Engineer: Which surface does this minibinder cover? Its target is a WYL domain-containing protein from Rhodospirillales.

The target sequence is: MARKPIELGQRFRGVENPRSLWEVEFLYTDGHGVPHARLRNLTTRVDSRTYSCDVIADPRRFRQVELETAE

The starting binder, 87 residues long, is: SVYKEVDKILEELQKKKSISFSSLEKALDEIVPLVHEKLPSPNDEAHYKITPKSDGTFAVRLKIIANFGKNVREFRRKFPAAKSYLQ

Co-folded model of the target and the binder:
Amino acid sequence: MARKPIELGQRFRGVENPRSLWEVEFLYTDGHGVPHARLRNLTTRVDSRTYSCDVIADPRRFRQVELETAE
Amino acid sequence: SVYKEVDKILEELQKKKSISFSSLEKALDEIVPLVHEKLPSPNDEAHYKITPKSDGTFAVRLKIIANFGKNVREFRRKFPAAKSYLQ
Repeated sequence: MARKPIELGQRFRGVENPRSLWEVEFLYTDGHGVPHARLRNLTTRVDSRTYSCDVIADPRRFRQVELETAE
Repeated sequence: SVYKEVDKILEELQKKKSISFSSLEKALDEIVPLVHEKLPSPNDEAHYKITPKSDGTFAVRLKIIANFGKNVREFRRKFPAAKSYLQ
């Protein structure tokens, strides 16, 4: 699994529920030194989920939404 | 226990006459790191959902998933919504 930084504003879809789009709105490191990100459901707006960054980076759990650049 | 601490925080929030959606969000976002520090695994999960209701309240579900999914604790509370969201 390739390590990649989780940054504010990145967007993800859950692999098990790909209809929901999530956006990273807050980053923090817990008291055990584990980095976490708070995800906001952009579809419903009422759902918030916080995971360790390792869980978010796991391609079996989340897939990052990439924007195509058109010129 | 972490569950007693969550109950205490939610009870203090319920003493307010009303609360805005954003203030309730902020309070719940502060609970989540507290829970993670006291859970046995850094990958245990805490989720919440705030649902505006037609009766002028916010229905909150906070779910804590621990012990490899074997322990699921759910907290359900209602909070009076600030008047600006009722108009």

Analyst: The site is mainly a set of beta strands and their adjoining loops, with a mixture of charged, polar and hydrophobic side chains. All structures and binding effects here are computed estimates that no experiment has tested.

Engineer: The first candidate makes the replacement Y48W in the binder's first strand. What happens?

Analyst: Predicted affinity is higher, and this becomes the current lead. The starting design has no reliable placement on the target. With Trp48 it has one, in which this residue lies against target Arg40, Asp47 and Ser48 and forms a backbone hydrogen bond with Ser48. The broader indole ring plausibly helps seat the strand.

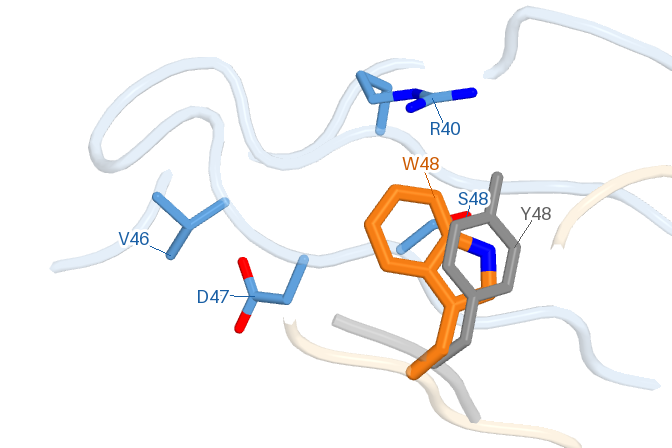
Y48W is shown near target Arg40, Val46, Asp47 and Ser48, with the old side chain gray, the new one orange and target residues blue. Each close-up shows one of several predicted models, with close polar atoms joined by dashes; the text goes by what most predictions agree on, which may be fewer bonds.

Engineer: What about E45H, in the same strand?

Analyst: Predicted binding is greatly reduced, so Glu45 stays. The glutamate rests against target Tyr51 and forms a salt bridge with Arg61. Histidine cannot supply that negative charge, which may be why the binder no longer has a well-defined position.

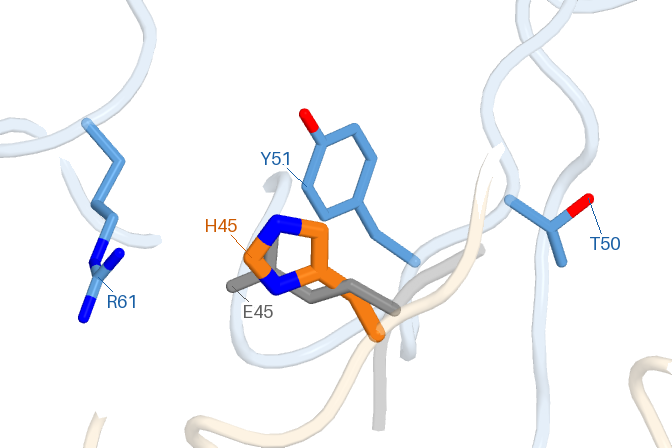
E45H is shown with target Thr50, Tyr51 and Arg61.

Engineer: Suppose we combine H36P in the second helix, P40N in the following loop, and W48Y.

Analyst: That is predicted to destabilize the complex severely, and none is kept. In the current lead, binder His36 hydrogen-bonds to target Tyr28 and touches target His36 and Thr50, Pro40 meets target His32, and Trp48 sits against the target's strands. The candidate has no convincing docked arrangement. Proline may disrupt the helix, and tyrosine undoes the earlier gain, but the effects cannot be separated.

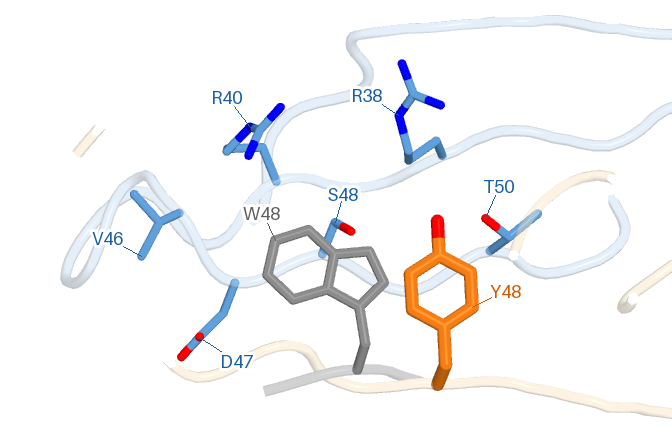
W48Y is shown among target Arg38, Arg40, Asp47, Ser48 and Thr50.

Engineer: And P40L alone, in that loop?

Analyst: Predicted affinity is much lower, so proline remains. Pro40 lies against target His32, whereas with leucine the binder cannot be placed reliably. Both are nonpolar, suggesting that proline's shape or its restraint on the loop backbone matters.

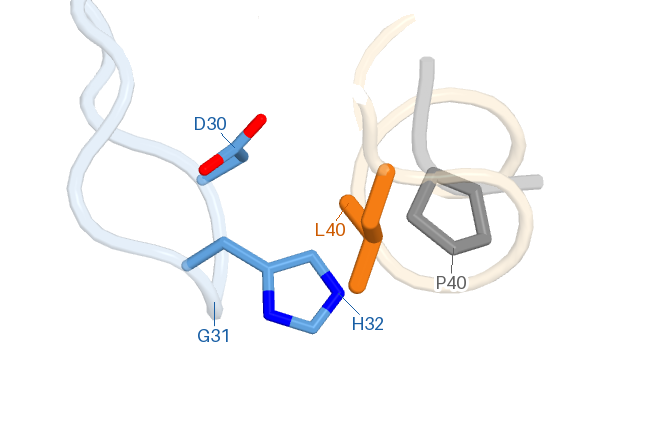
P40L appears beside target Asp30, Gly31 and His32.

Engineer: How does D29N, in the second helix, fare?

Analyst: It is expected to enhance affinity and joins Trp48 in the current lead. Asp29 forms salt bridges with target Arg38 and Arg40, but also sits near the negative target Glu25. Asn29 gives up the bridges and still touches Arg38. Removing repulsion with little change in size seems to outweigh that loss, even though binder Glu37 now approaches the similarly charged target Asp30.

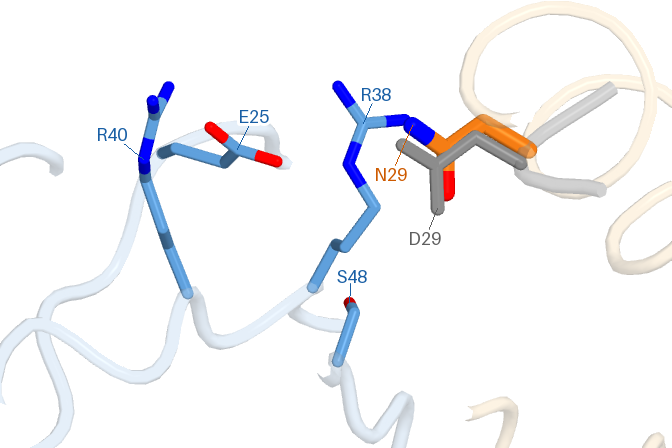
D29N is shown with target Glu25, Arg38, Arg40 and Ser48.

Engineer: Further along that helix, what does H36N do?

Analyst: Predicted binding is sharply reduced, and the replacement is dropped. Asn36 keeps the hydrogen bond to target Tyr28 and leans on that ring, but loses histidine's contact with Thr50 and both its contact and hydrogen bond with target His36. Hydrogen bonds from binder Glu37 to target His32 and binder Asp44 to target His36 also disappear, as does Glu37's proximity to Asp30. Asparagine may fill this patch too poorly.

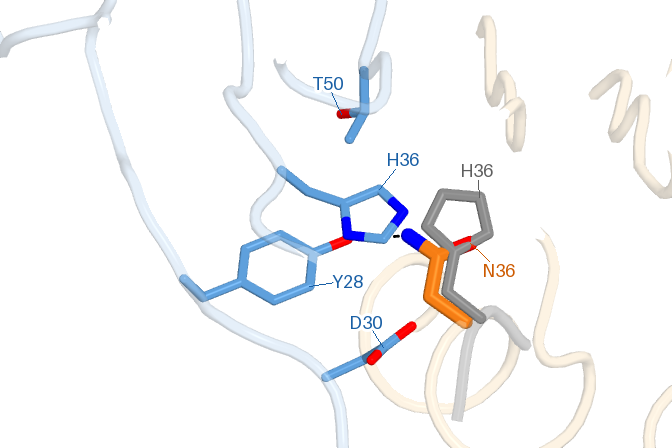
H36N is shown near target Tyr28, Asp30, His36 and Thr50.

Engineer: Take H36L together with L39F in the loop and D44H in the strand.

Analyst: The combination is predicted to stabilize the complex, and all three enter the current lead. Leu36 gives up histidine's hydrogen bonds but keeps contact with target Thr50, whose methyl group suits a nonpolar neighbor. His44 hydrogen-bonds to target His36, as Asp44 does, and also rests against it, though the backbone pairing with Ser52 is lost. Neither residue at position 39 touches the target consistently. Binder Glu37 also moves clear of target Asp30. No single replacement can take the credit.

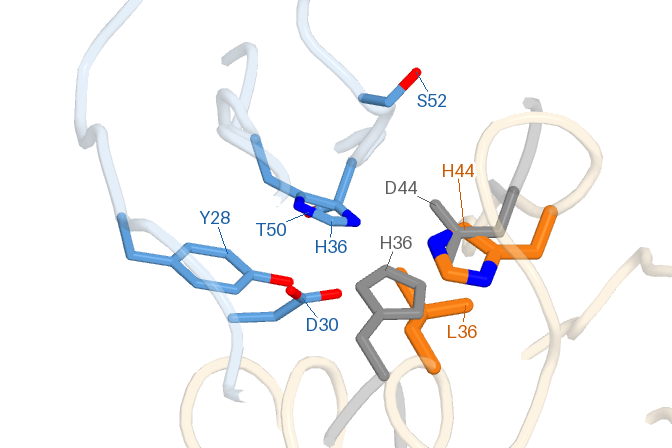
H36L and D44H appear with target Tyr28, Asp30, His36, Thr50 and Ser52.

Engineer: What follows from H47D, in the strand?

Analyst: Predicted affinity is lower, so His47 stays. Both side chains lie against target Arg49. An aspartate beside an arginine looks attractive, but no salt bridge appears. Binder Glu25 even moves away from target Glu25, which should ease repulsion, so the contacts do not explain this result.

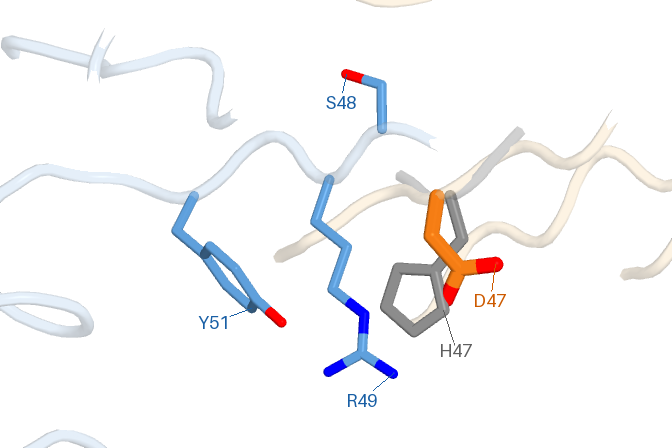
H47D is shown beside target Ser48, Arg49 and Tyr51.

Engineer: And E37T, in the second helix?

Analyst: It is expected to reduce affinity and is not carried forward. Like glutamate, threonine hydrogen-bonds to the backbone of target Gly31 and, through its own backbone, to His32. However, binder His44 loses its hydrogen bond and close contact with target His36, so the cost may be indirect.

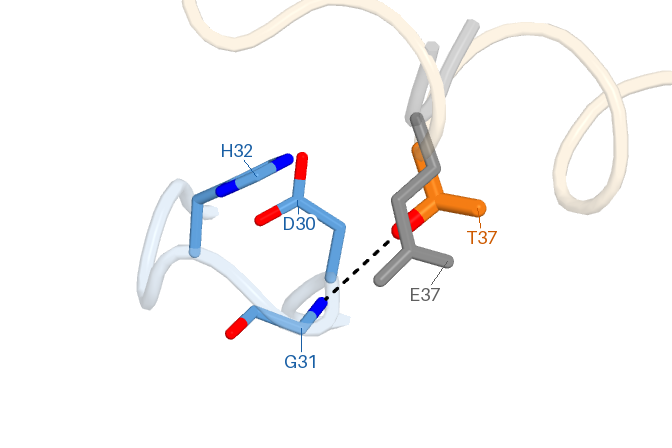
E37T is shown with target Asp30, Gly31 and His32.

Engineer: What does N29Y do in that helix?

Analyst: Predicted binding is strongly reduced, leaving Asn29 in place. Tyrosine still touches target Arg38 and adds a hydrogen bond to Arg40. Meanwhile, binder His44 no longer nestles against target His36, nor Trp48 against target Asp47. The larger ring may shift the binder, so neutrality alone seems insufficient here.

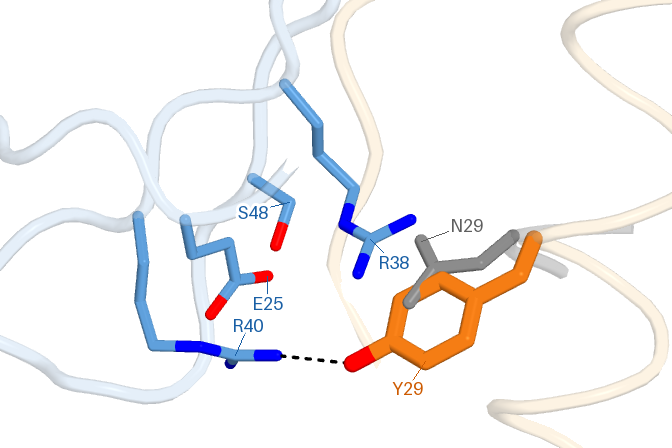
N29Y appears among target Glu25, Arg38, Arg40 and Ser48.

Engineer: Consider N29D and P33L in the helix, with W48Y in the strand.

Analyst: Predicted affinity is far lower, and the current lead stands. Asp29 regains a salt bridge with target Arg38, Leu33 reaches Phe26 as well as proline's partner Tyr28, and Tyr48 hydrogen-bonds to Arg40 but leaves Asp47. Binder Leu36 shifts from target Thr50 to target His36, which loses its hydrogen bond with His44. Reversing two favorable replacements probably contributes despite the new contacts, and the effect of Leu33 is unresolved.

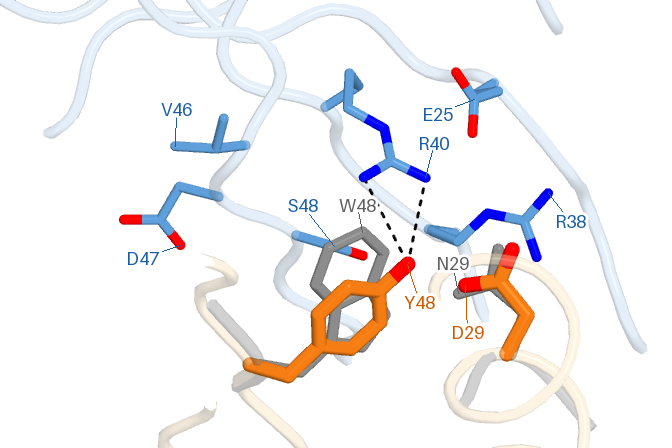
W48Y and N29D are shown with target Glu25, Arg38, Arg40, Asp47 and Ser48.

Engineer: How about A46S, in the strand?

Analyst: It is predicted to destabilize the complex, so alanine stays. Either residue pairs its backbone with target Thr50. With serine, binder Leu36 trades Thr50 for target Tyr28 and His36, and Glu37 loses its hydrogen bond to target His32. Binder His44 exchanges its hydrogen bond to target His36 for backbone pairing with Ser52. Even an added hydroxyl appears to disturb the fit.

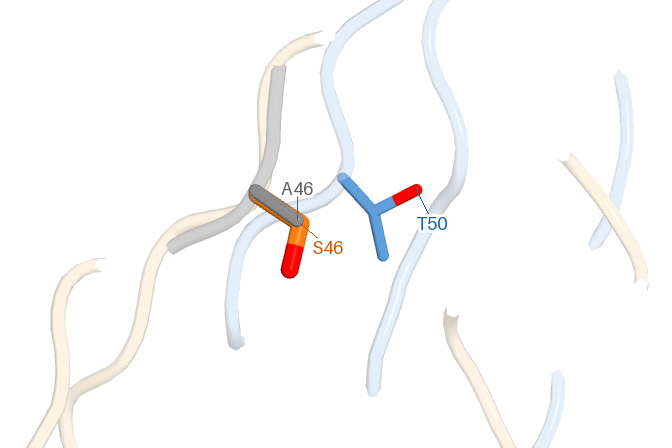
A46S is shown next to target Thr50.

Engineer: And A46M at the same position?

Analyst: Predicted binding is reduced here too, and Ala46 is retained. The backbone bond to target Thr50 survives, but Leu36 makes the same shift and His44 again loses its hydrogen bond to target His36. Since polar and nonpolar replacements behave alike, size is the likelier problem.

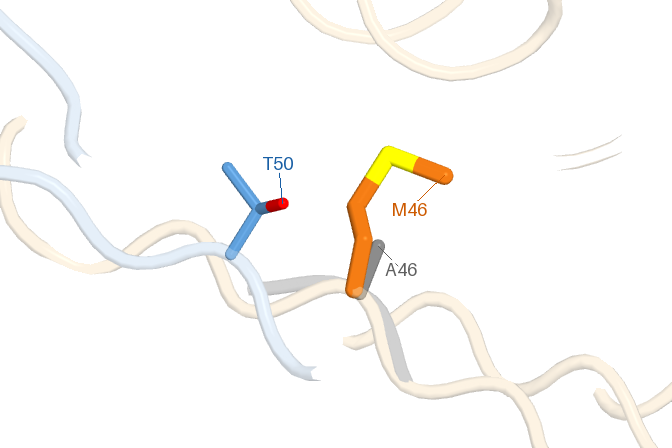
A46M is shown next to target Thr50.

Engineer: What is the effect of I50F, further down the strand?

Analyst: This candidate has lower predicted affinity and is set aside. Phe50 preserves isoleucine's backbone hydrogen bond with target Val46. However, binder Phe21 and Lys49 lose contact with Val46, and Trp48 with target Asp47. The rigid ring may prevent a close fit at this end.

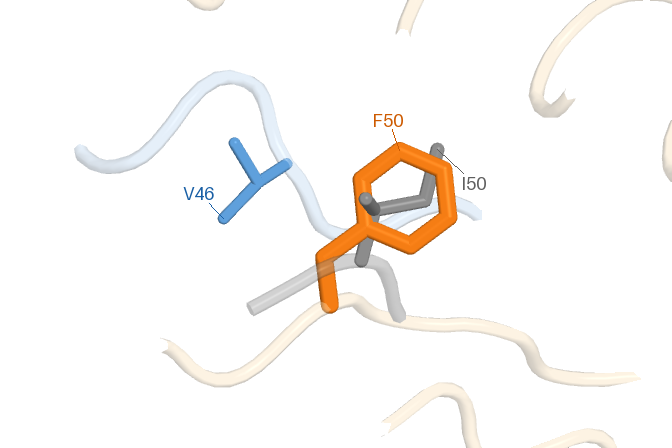
I50F appears beside target Val46.

Engineer: What about H47W, in the same strand?

Analyst: Tryptophan is expected to reduce affinity, so histidine is kept. It lies against target Arg49 just as His47 does. Binder His44 gains hydrogen bonding to target Ser52, while Leu36 loses contact with target Thr50. That loss may matter, but the contacts offer no clear reason why histidine outperforms both aspartate and tryptophan.

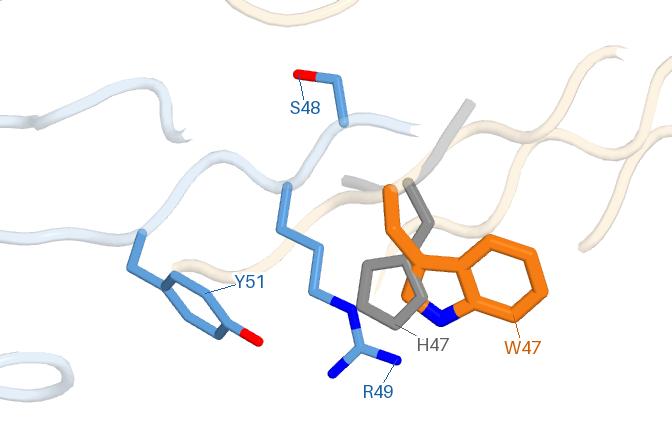
H47W is shown with target Ser48, Arg49 and Tyr51.

Engineer: Suppose V32Y and P33L in the helix accompany K49L in the strand.

Analyst: Predicted binding is greatly reduced, and none is adopted. In the current lead, Val32 touches target Thr50, Pro33 meets Tyr28, and Lys49 lies along Val46 and Asp47. The candidate has no dependable bound position. Tyrosine might crowd the space over Thr50, but any of the replacements could contribute.

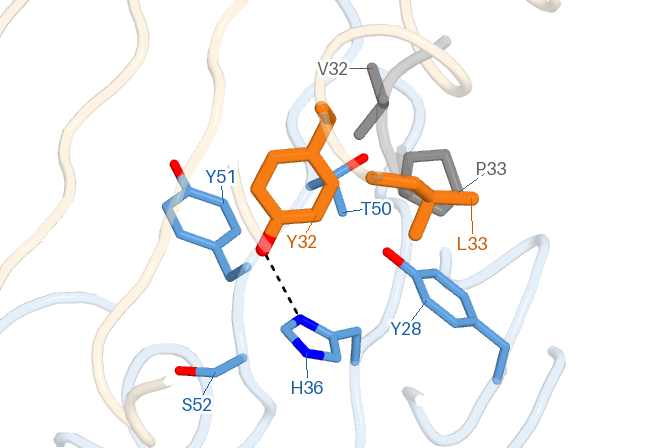
V32Y and P33L are shown near target Tyr28, His36, Thr50, Tyr51 and Ser52.

Engineer: Which design comes out best overall?

Analyst: The one carrying D29N, H36L, L39F, D44H and Y48W. Its predicted affinity is far higher than the starting design's, and its interface is modeled with confidence.

Its sequence is: SVYKEVDKILEELQKKKSISFSSLEKALNEIVPLVLEKFPSPNHEAHWKITPKSDGTFAVRLKIIANFGKNVREFRRKFPAAKSYLQ

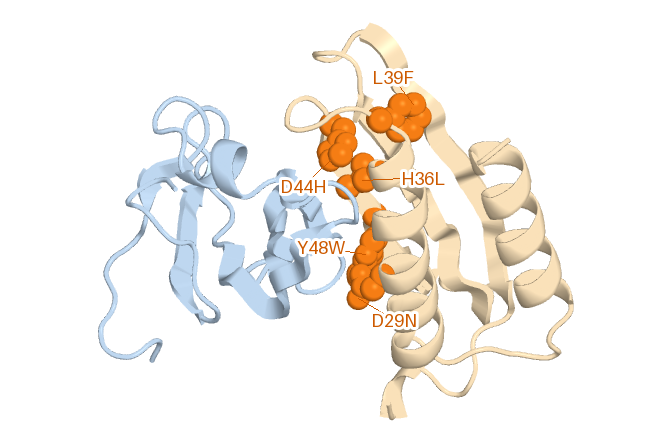
The whole final complex is shown with the target pale blue, the binder pale orange and side chains that differ from the start as orange spheres.

Engineer: So what does this target want from a binder?

Analyst: The predictions favor a strand whose positions 46, 48 and 50 pair with the backbone of target Thr50, Ser48 and Val46. Among the residues tried, they prefer small alanine at 46, broad tryptophan at 48 and isoleucine at 50. They also favor a negative Glu45 facing target Arg61, and His47 beside target Arg49.

In the helix and loop, they favor a compact, neutral Asn29 near target Arg38 and Glu25, and Pro40 against target His32. Binder Val32 and Pro33 cover target Thr50 and Tyr28, while Glu37 bonds to the Gly31 loop. Leu36 on target Thr50 and His44 on target His36 are supported only as a group with Phe39.

The predictions argue against enlarging position 46, placing aspartate or tyrosine at 29, and using asparagine at 36. A new hydrogen bond or salt bridge is no guarantee of higher predicted affinity, especially when contacts elsewhere loosen.